Editing a nanobody against a bacterial YcfA family protein

The target, a YcfA family protein: MIGYKMTAKEIEKILKADGWYFVTAKGSHNQYKHTVKSGKVTVPNHKGDIPIGTVKAILKQAGLK

The starting nanobody: QVQLQESGGGLVQAGDSLRLSCTTSGSGISIWLSGWFRQAPGEEREFGASINSGGRRNYADSVKGRFTISRDNAKNTVYLQMNSLKAEDTAVYYCAALIVDLLDENNIRFYWGQGTQVTVSS

The site combines helical target residues, including Ile14, Ala17, Asp18, Ile52, Lys56 and Leu59, with loop residues such as Tyr4, Lys37 and Lys65. The nanobody meets it with its three binding loops, CDR1 to CDR3, and some framework. Numbering runs sequentially along each chain, without an antibody numbering scheme.

Every structure and binding effect here is computed, and nothing is measured. Each variant edits the template, the best nanobody so far, and is compared with it.

What happens with leucine 98 to valine and arginine 109 to isoleucine, both in CDR3? Prediction: The variant comes out far behind, with no reliable pose. In the template, Leu98 rests against target Ile14 and Arg109 grazes target Met6. Valine may be too short, though the lost charge could also matter.

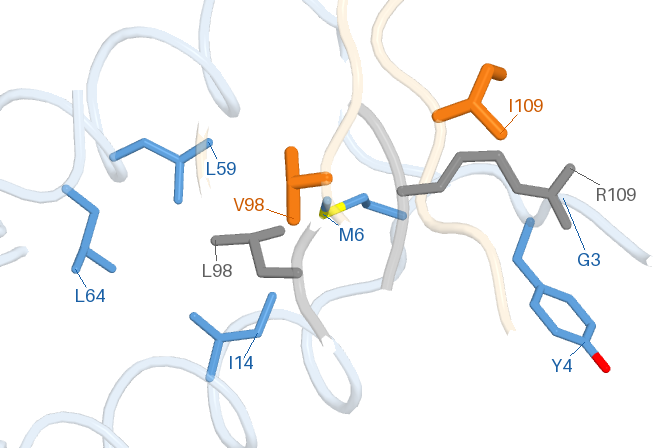
Leucine 98 to valine and arginine 109 to isoleucine near target Met6 and Ile14, with old side chains gray, new ones orange and target residues blue. The close-ups each come from a single predicted structure, whose polar contacts are dashed; the text counts only contacts that most of the models share.

How about isoleucine 108 to serine with phenylalanine 110 to tryptophan? Prediction: Binding is much less likely, by the model, and no dependable pose emerges. Ile108 normally sits against target Met6, Ile52 and Leu59, and Phe110 against Ile14. A small polar serine seems ill suited to that greasy patch, but the edits are not separated here.

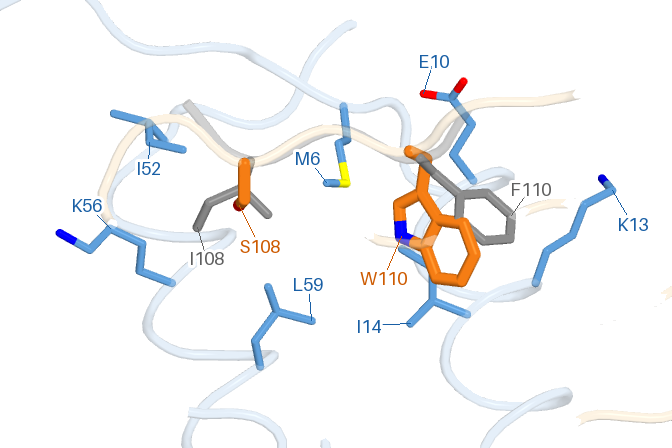
Isoleucine 108 to serine and phenylalanine 110 to tryptophan, laid onto the template's pose, near target Ile14, Ile52 and Leu59.

What of leucine 33 to lysine, glutamate 105 to aspartate and isoleucine 108 to methionine? Prediction: Modelled affinity falls sharply, and the placement is uncertain. Leu33, in CDR1, lies against target Ile14 and Ala17, plausibly an awkward place for a charge. The other edits alter Glu105's salt bridge to target Lys56 and the hydrophobic anchor at 108, so blame is unclear.

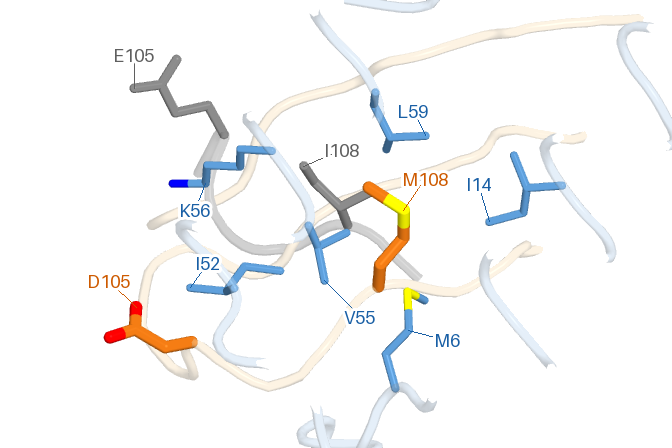
Glutamate 105 to aspartate and isoleucine 108 to methionine near target Ile52, Lys56 and Leu59.

And isoleucine 108 to methionine alone? Prediction: It comes out behind. Methionine keeps target Leu59 and reaches Lys65, but leaves Met6 and Ile52. Nearby, binder Glu105 loses its salt bridge and Asn106 its contact with Ile52, suggesting that the flexible side chain supports the loop less well.

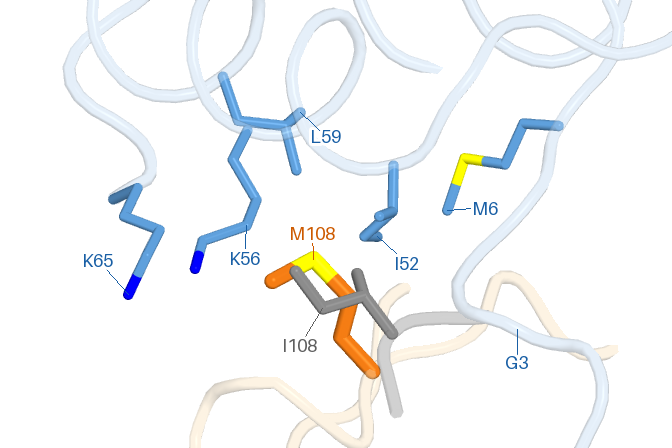
Isoleucine 108 to methionine among target Met6, Ile52, Leu59 and Lys65.

How does isoleucine 108 to valine fare? Prediction: Computed affinity falls. One carbon shorter, valine retains only target Leu59, and the same two neighboring contacts disappear. Hydrophobicity alone seems insufficient here, with size and shape also counting.

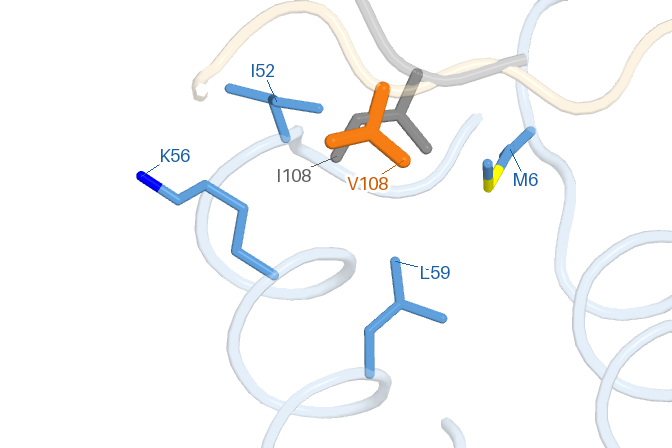
Isoleucine 108 to valine near target Met6, Ile52 and Leu59.

What follows from tryptophan 32 to tyrosine with asparagine 106 to serine? Prediction: The pair lands far behind, without a convincing pose. Trp32, in CDR1, covers target Leu64 and Lys65. Asn106 touches target Met1 and Ile52 and hydrogen bonds to Lys56 and, backbone to backbone, Tyr4. Serine may lack the reach, though either edit could be responsible.

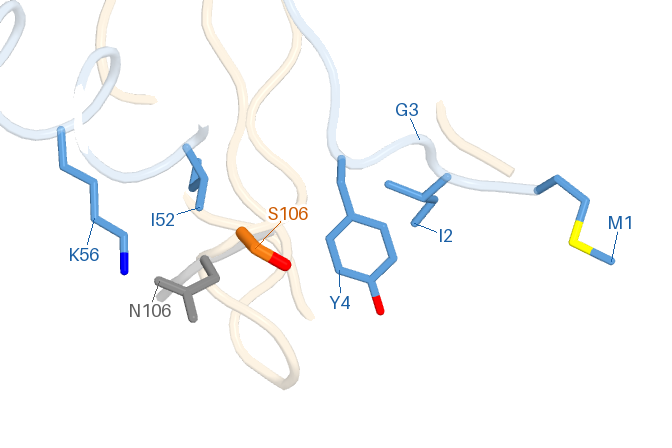
Asparagine 106 to serine near target Tyr4, Ile52 and Lys56.

What does glutamate 105 to glutamine do? Prediction: Modelled affinity stays about level, and the template is kept. Neutral glutamine gives up the salt bridge to target Lys56 and finds no steady partner. Binder Ile108 trades target Met6 for Lys56, and Leu33 leaves Ala17. The bridge appears dispensable in this setting.

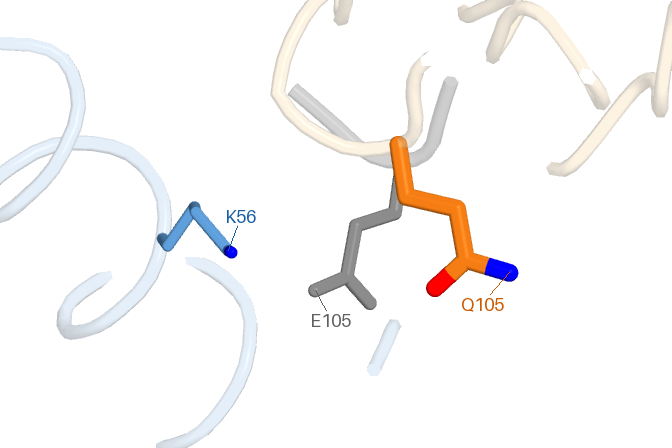
Glutamate 105 to glutamine beside target Lys56.

How do asparagine 106 to valine and arginine 109 to isoleucine go together? Prediction: The variant is far less likely to bind, by the model, which cannot place it reliably. Valine's side chain cannot hydrogen bond to target Lys56. However, Ile109 also appears in an earlier steep decline, so the cause stays open.

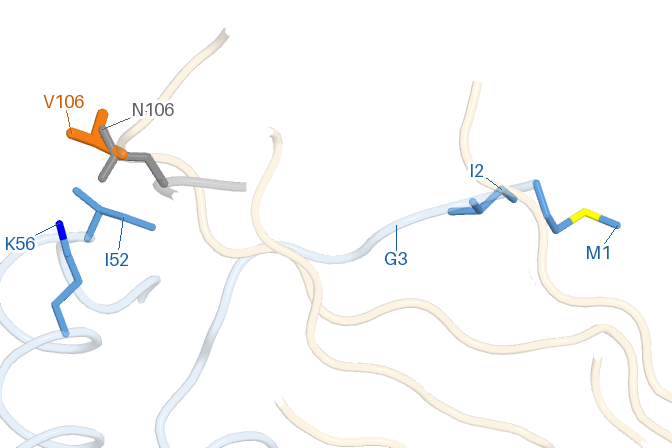
Asparagine 106 to valine near target Met1, Ile52 and Lys56.

What about tryptophan 32 to leucine? Prediction: Predicted affinity rises, and this becomes the template. Leucine only brushes target Leu64 and Lys65, where tryptophan pressed against them. Binder Asp104 gains a hydrogen bond to target Tyr4, Ile108 swaps Met6 for Lys65, and Glu105's salt bridge goes. Removing the bulky ring may give CDR3 room to settle.

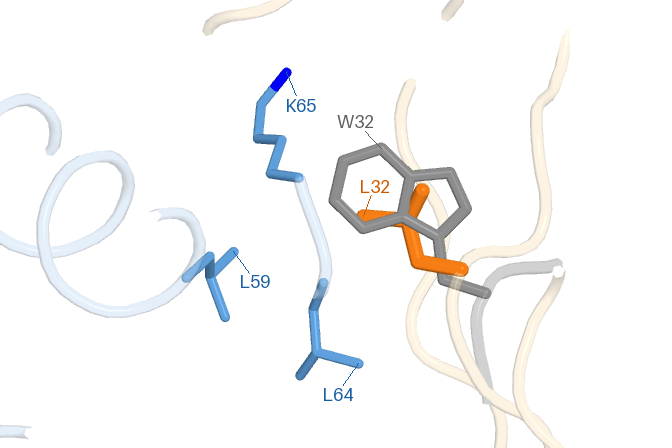
Tryptophan 32 to leucine beside target Leu64 and Lys65.

Where do asparagine 58 to threonine and phenylalanine 110 to tyrosine lead? Prediction: They come out far behind, in a different pose. Asn58, in CDR2, hydrogen bonds to the backbone of target Lys16 and Ala17, whereas threonine touches Lys37. Tyr110 leaves target Ile14 for Ala17 and Asp18, hydrogen bonding to the latter. The new contacts apparently fail to replace the old.

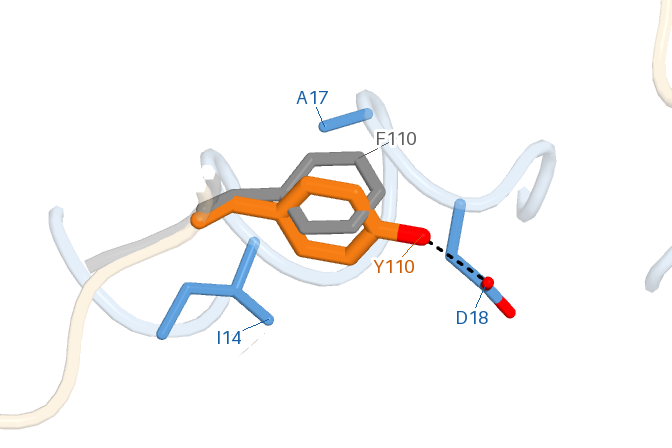
Phenylalanine 110 to tyrosine near target Ile14, Ala17 and Asp18, with the old binder laid onto the new pose.

What comes of aspartate 104 to isoleucine with arginine 109 to lysine? Prediction: Computed affinity drops steeply. Isoleucine forfeits the hydrogen bond to target Tyr4 and makes no lasting contact, while position 109 shifts from target Gly3 to Tyr4. These modest changes do not fully explain so large a fall.

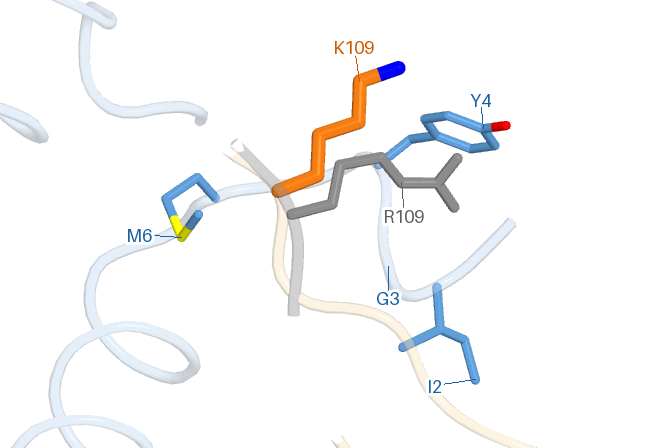
Arginine 109 to lysine near target Gly3 and Tyr4.

And glutamate 105 to aspartate with phenylalanine 110 to tryptophan? Prediction: This variant comes out ahead, and both edits are carried forward. Asp105 forms a salt bridge with target Lys56, which Glu105 had only been grazing, and Trp110 keeps an aromatic ring on Ile14. Either could supply the gain. Both appeared earlier in poor variants, where their companion edits or the older template may have been the problem.

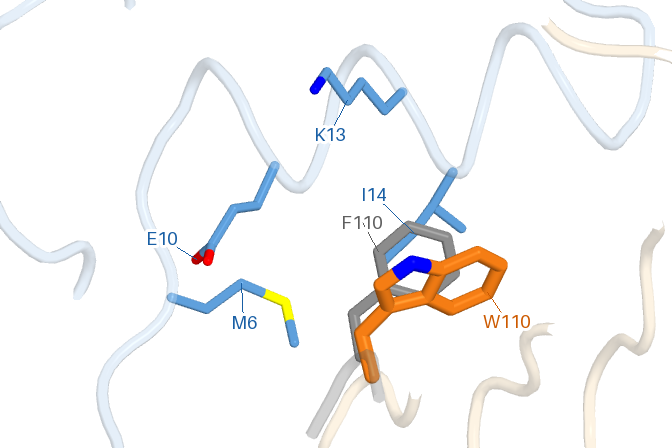
Phenylalanine 110 to tryptophan near target Lys13 and Ile14.

What happens with leucine 98 to isoleucine and isoleucine 108 to leucine? Prediction: Binding becomes much less likely in the model, with no trustworthy pose. In the template, Leu98 touches target Ile14 and Leu59, and Ile108 touches Leu59 and Lys65. The swap only moves side-chain branches, which suggests a close fit at one or both positions.

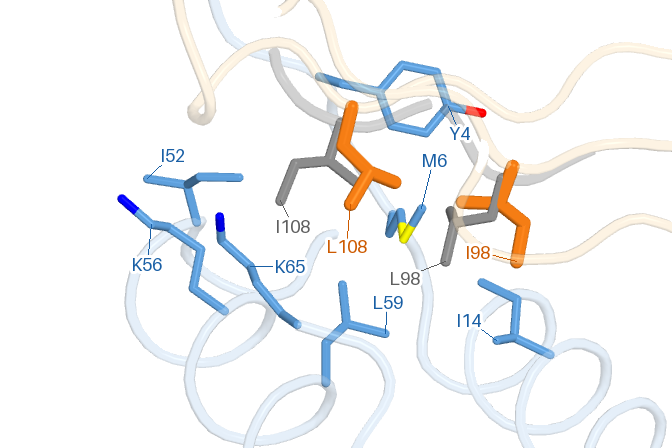
Leucine 98 to isoleucine and isoleucine 108 to leucine around target Ile14, Leu59 and Lys65.

How about glycine 28 to phenylalanine, arginine 56 to glutamate and aspartate 101 to serine? Prediction: Modelled affinity rises, and all three join the template. Arg56, in CDR2, holds a positive charge near target Lys37; glutamate makes a salt bridge there instead, despite lying near target Asp18. Positions 28 and 101 have no steady target contact before or after. The charge reversal is a plausible cause, but is not tested alone.

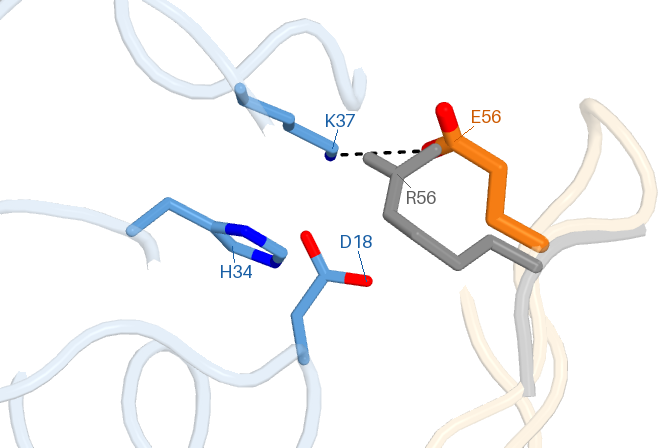
Arginine 56 to glutamate near target Asp18 and Lys37.

What of leucine 32 to serine, asparagine 52 to arginine and asparagine 106 to aspartate? Prediction: The result is roughly a tie, so the template stands. Ser32 trades packing on target Lys65 for a hydrogen bond to Leu64's backbone. Asp106 turns a hydrogen bond with target Lys56 into a salt bridge. Arg52, in CDR2, does likewise with target Asp18 and bonds to the Ala62 and Gly63 backbone, but approaches positive Lys37. Repulsion and the cost of shedding water may offset the gains.

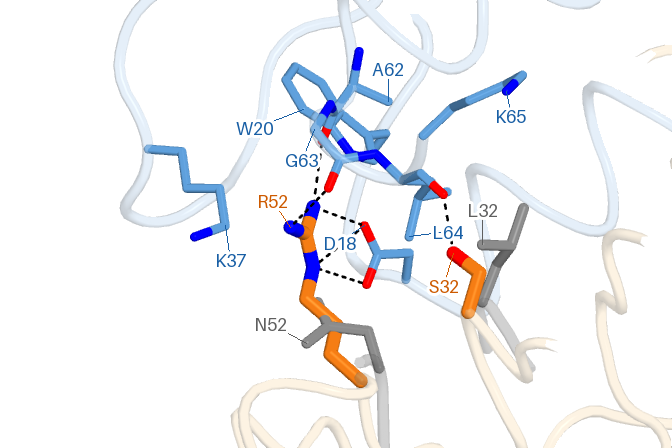
Leucine 32 to serine and asparagine 52 to arginine near target Asp18, Lys37 and Leu64.

How do serine 50 to glycine, aspartate 105 to glycine and arginine 109 to tyrosine fare? Prediction: The variant falls behind and its pose shifts. The glycines remove Ser50's hydrogen bond to the target's Ala17 backbone and Asp105's bridge to Lys56, while position 109 moves from Gly3 to Tyr4. Binder Glu56 also loses target Lys37, though Glu44 gains a bridge to Lys9. Fewer anchors and more flexible loops could explain the decline.

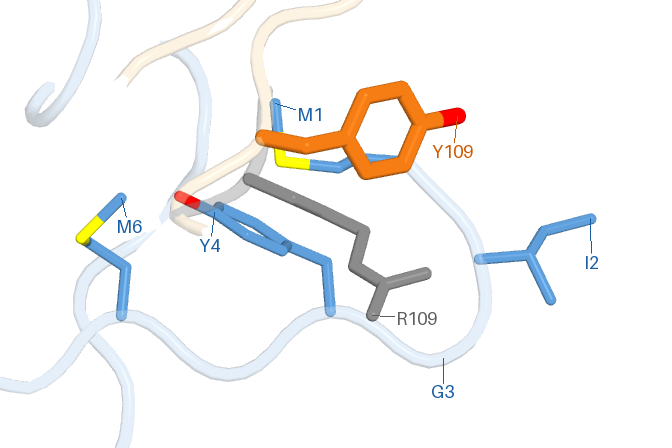
Arginine 109 to tyrosine near target Gly3 and Tyr4.

What do aspartate 104 to leucine and asparagine 106 to tyrosine bring? Prediction: Computed affinity falls a long way. Position 104 has no steady contact in either form. Tyr106 lies against target Ile52 and Lys56 without asparagine's hydrogen bond, and binder Asp105 loses its salt bridge. The ring may crowd Lys56, or the loop may need a polar residue at 104.

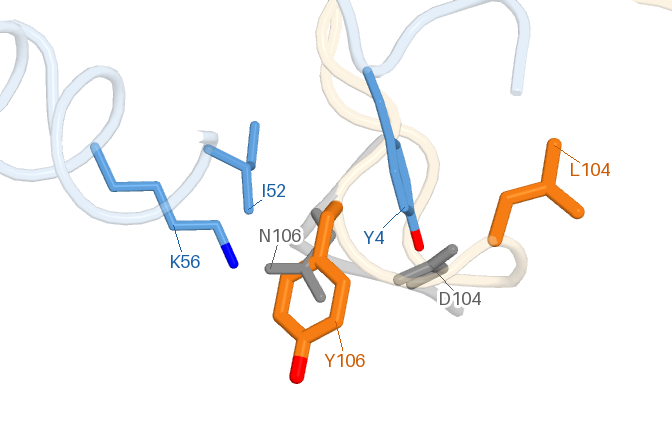
Aspartate 104 to leucine and asparagine 106 to tyrosine near target Tyr4, Ile52 and Lys56.

The best design carries Phe28, Leu32, Glu56, Ser101, Asp105 and Trp110. It comes out far ahead of the start in the prediction, with a confidently modelled interface.

Its sequence: QVQLQESGGGLVQAGDSLRLSCTTSGSFISILLSGWFRQAPGEEREFGASINSGGERNYADSVKGRFTISRDNAKNTVYLQMNSLKAEDTAVYYCAALIVSLLDDNNIRWYWGQGTQVTVSS

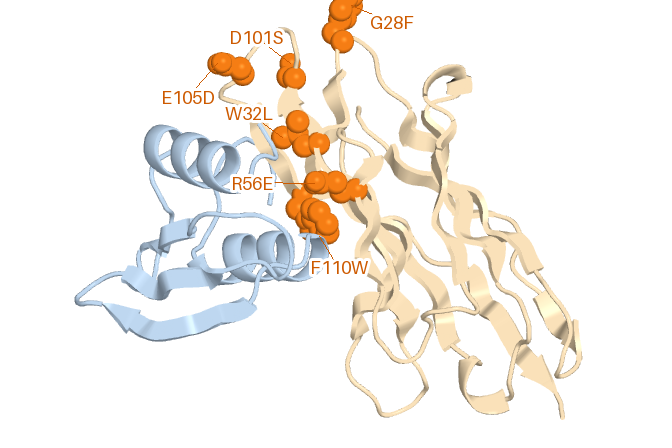
The final complex, with the target pale blue, the binder pale orange and side chains that differ from the start as orange spheres.

For this target, the predictions favor a closely fitted hydrophobic center: binder Leu98 on target Ile14 and Leu59, Ile108 on Ile52, Leu59 and Lys65, and tryptophan or phenylalanine at 110 on Ile14. At binder position 32, they prefer leucine to tryptophan.

Around that center they favor polar partners: binder Ser50 and Asn58 for the target's Ala17 backbone, Asn52 for Asp18, Glu56 for Lys37, and Asp105 and Asn106 for Lys56. Support for these comes mostly from combined edits, and neutralizing position 105 alone makes little predicted difference.

The clearest thing to avoid is replacing Ile108, even with a similar side chain. With less certainty, the predictions also discourage changing Leu98 or Arg109, putting a charge at 33, and placing hydrophobic residues at 104 or 106.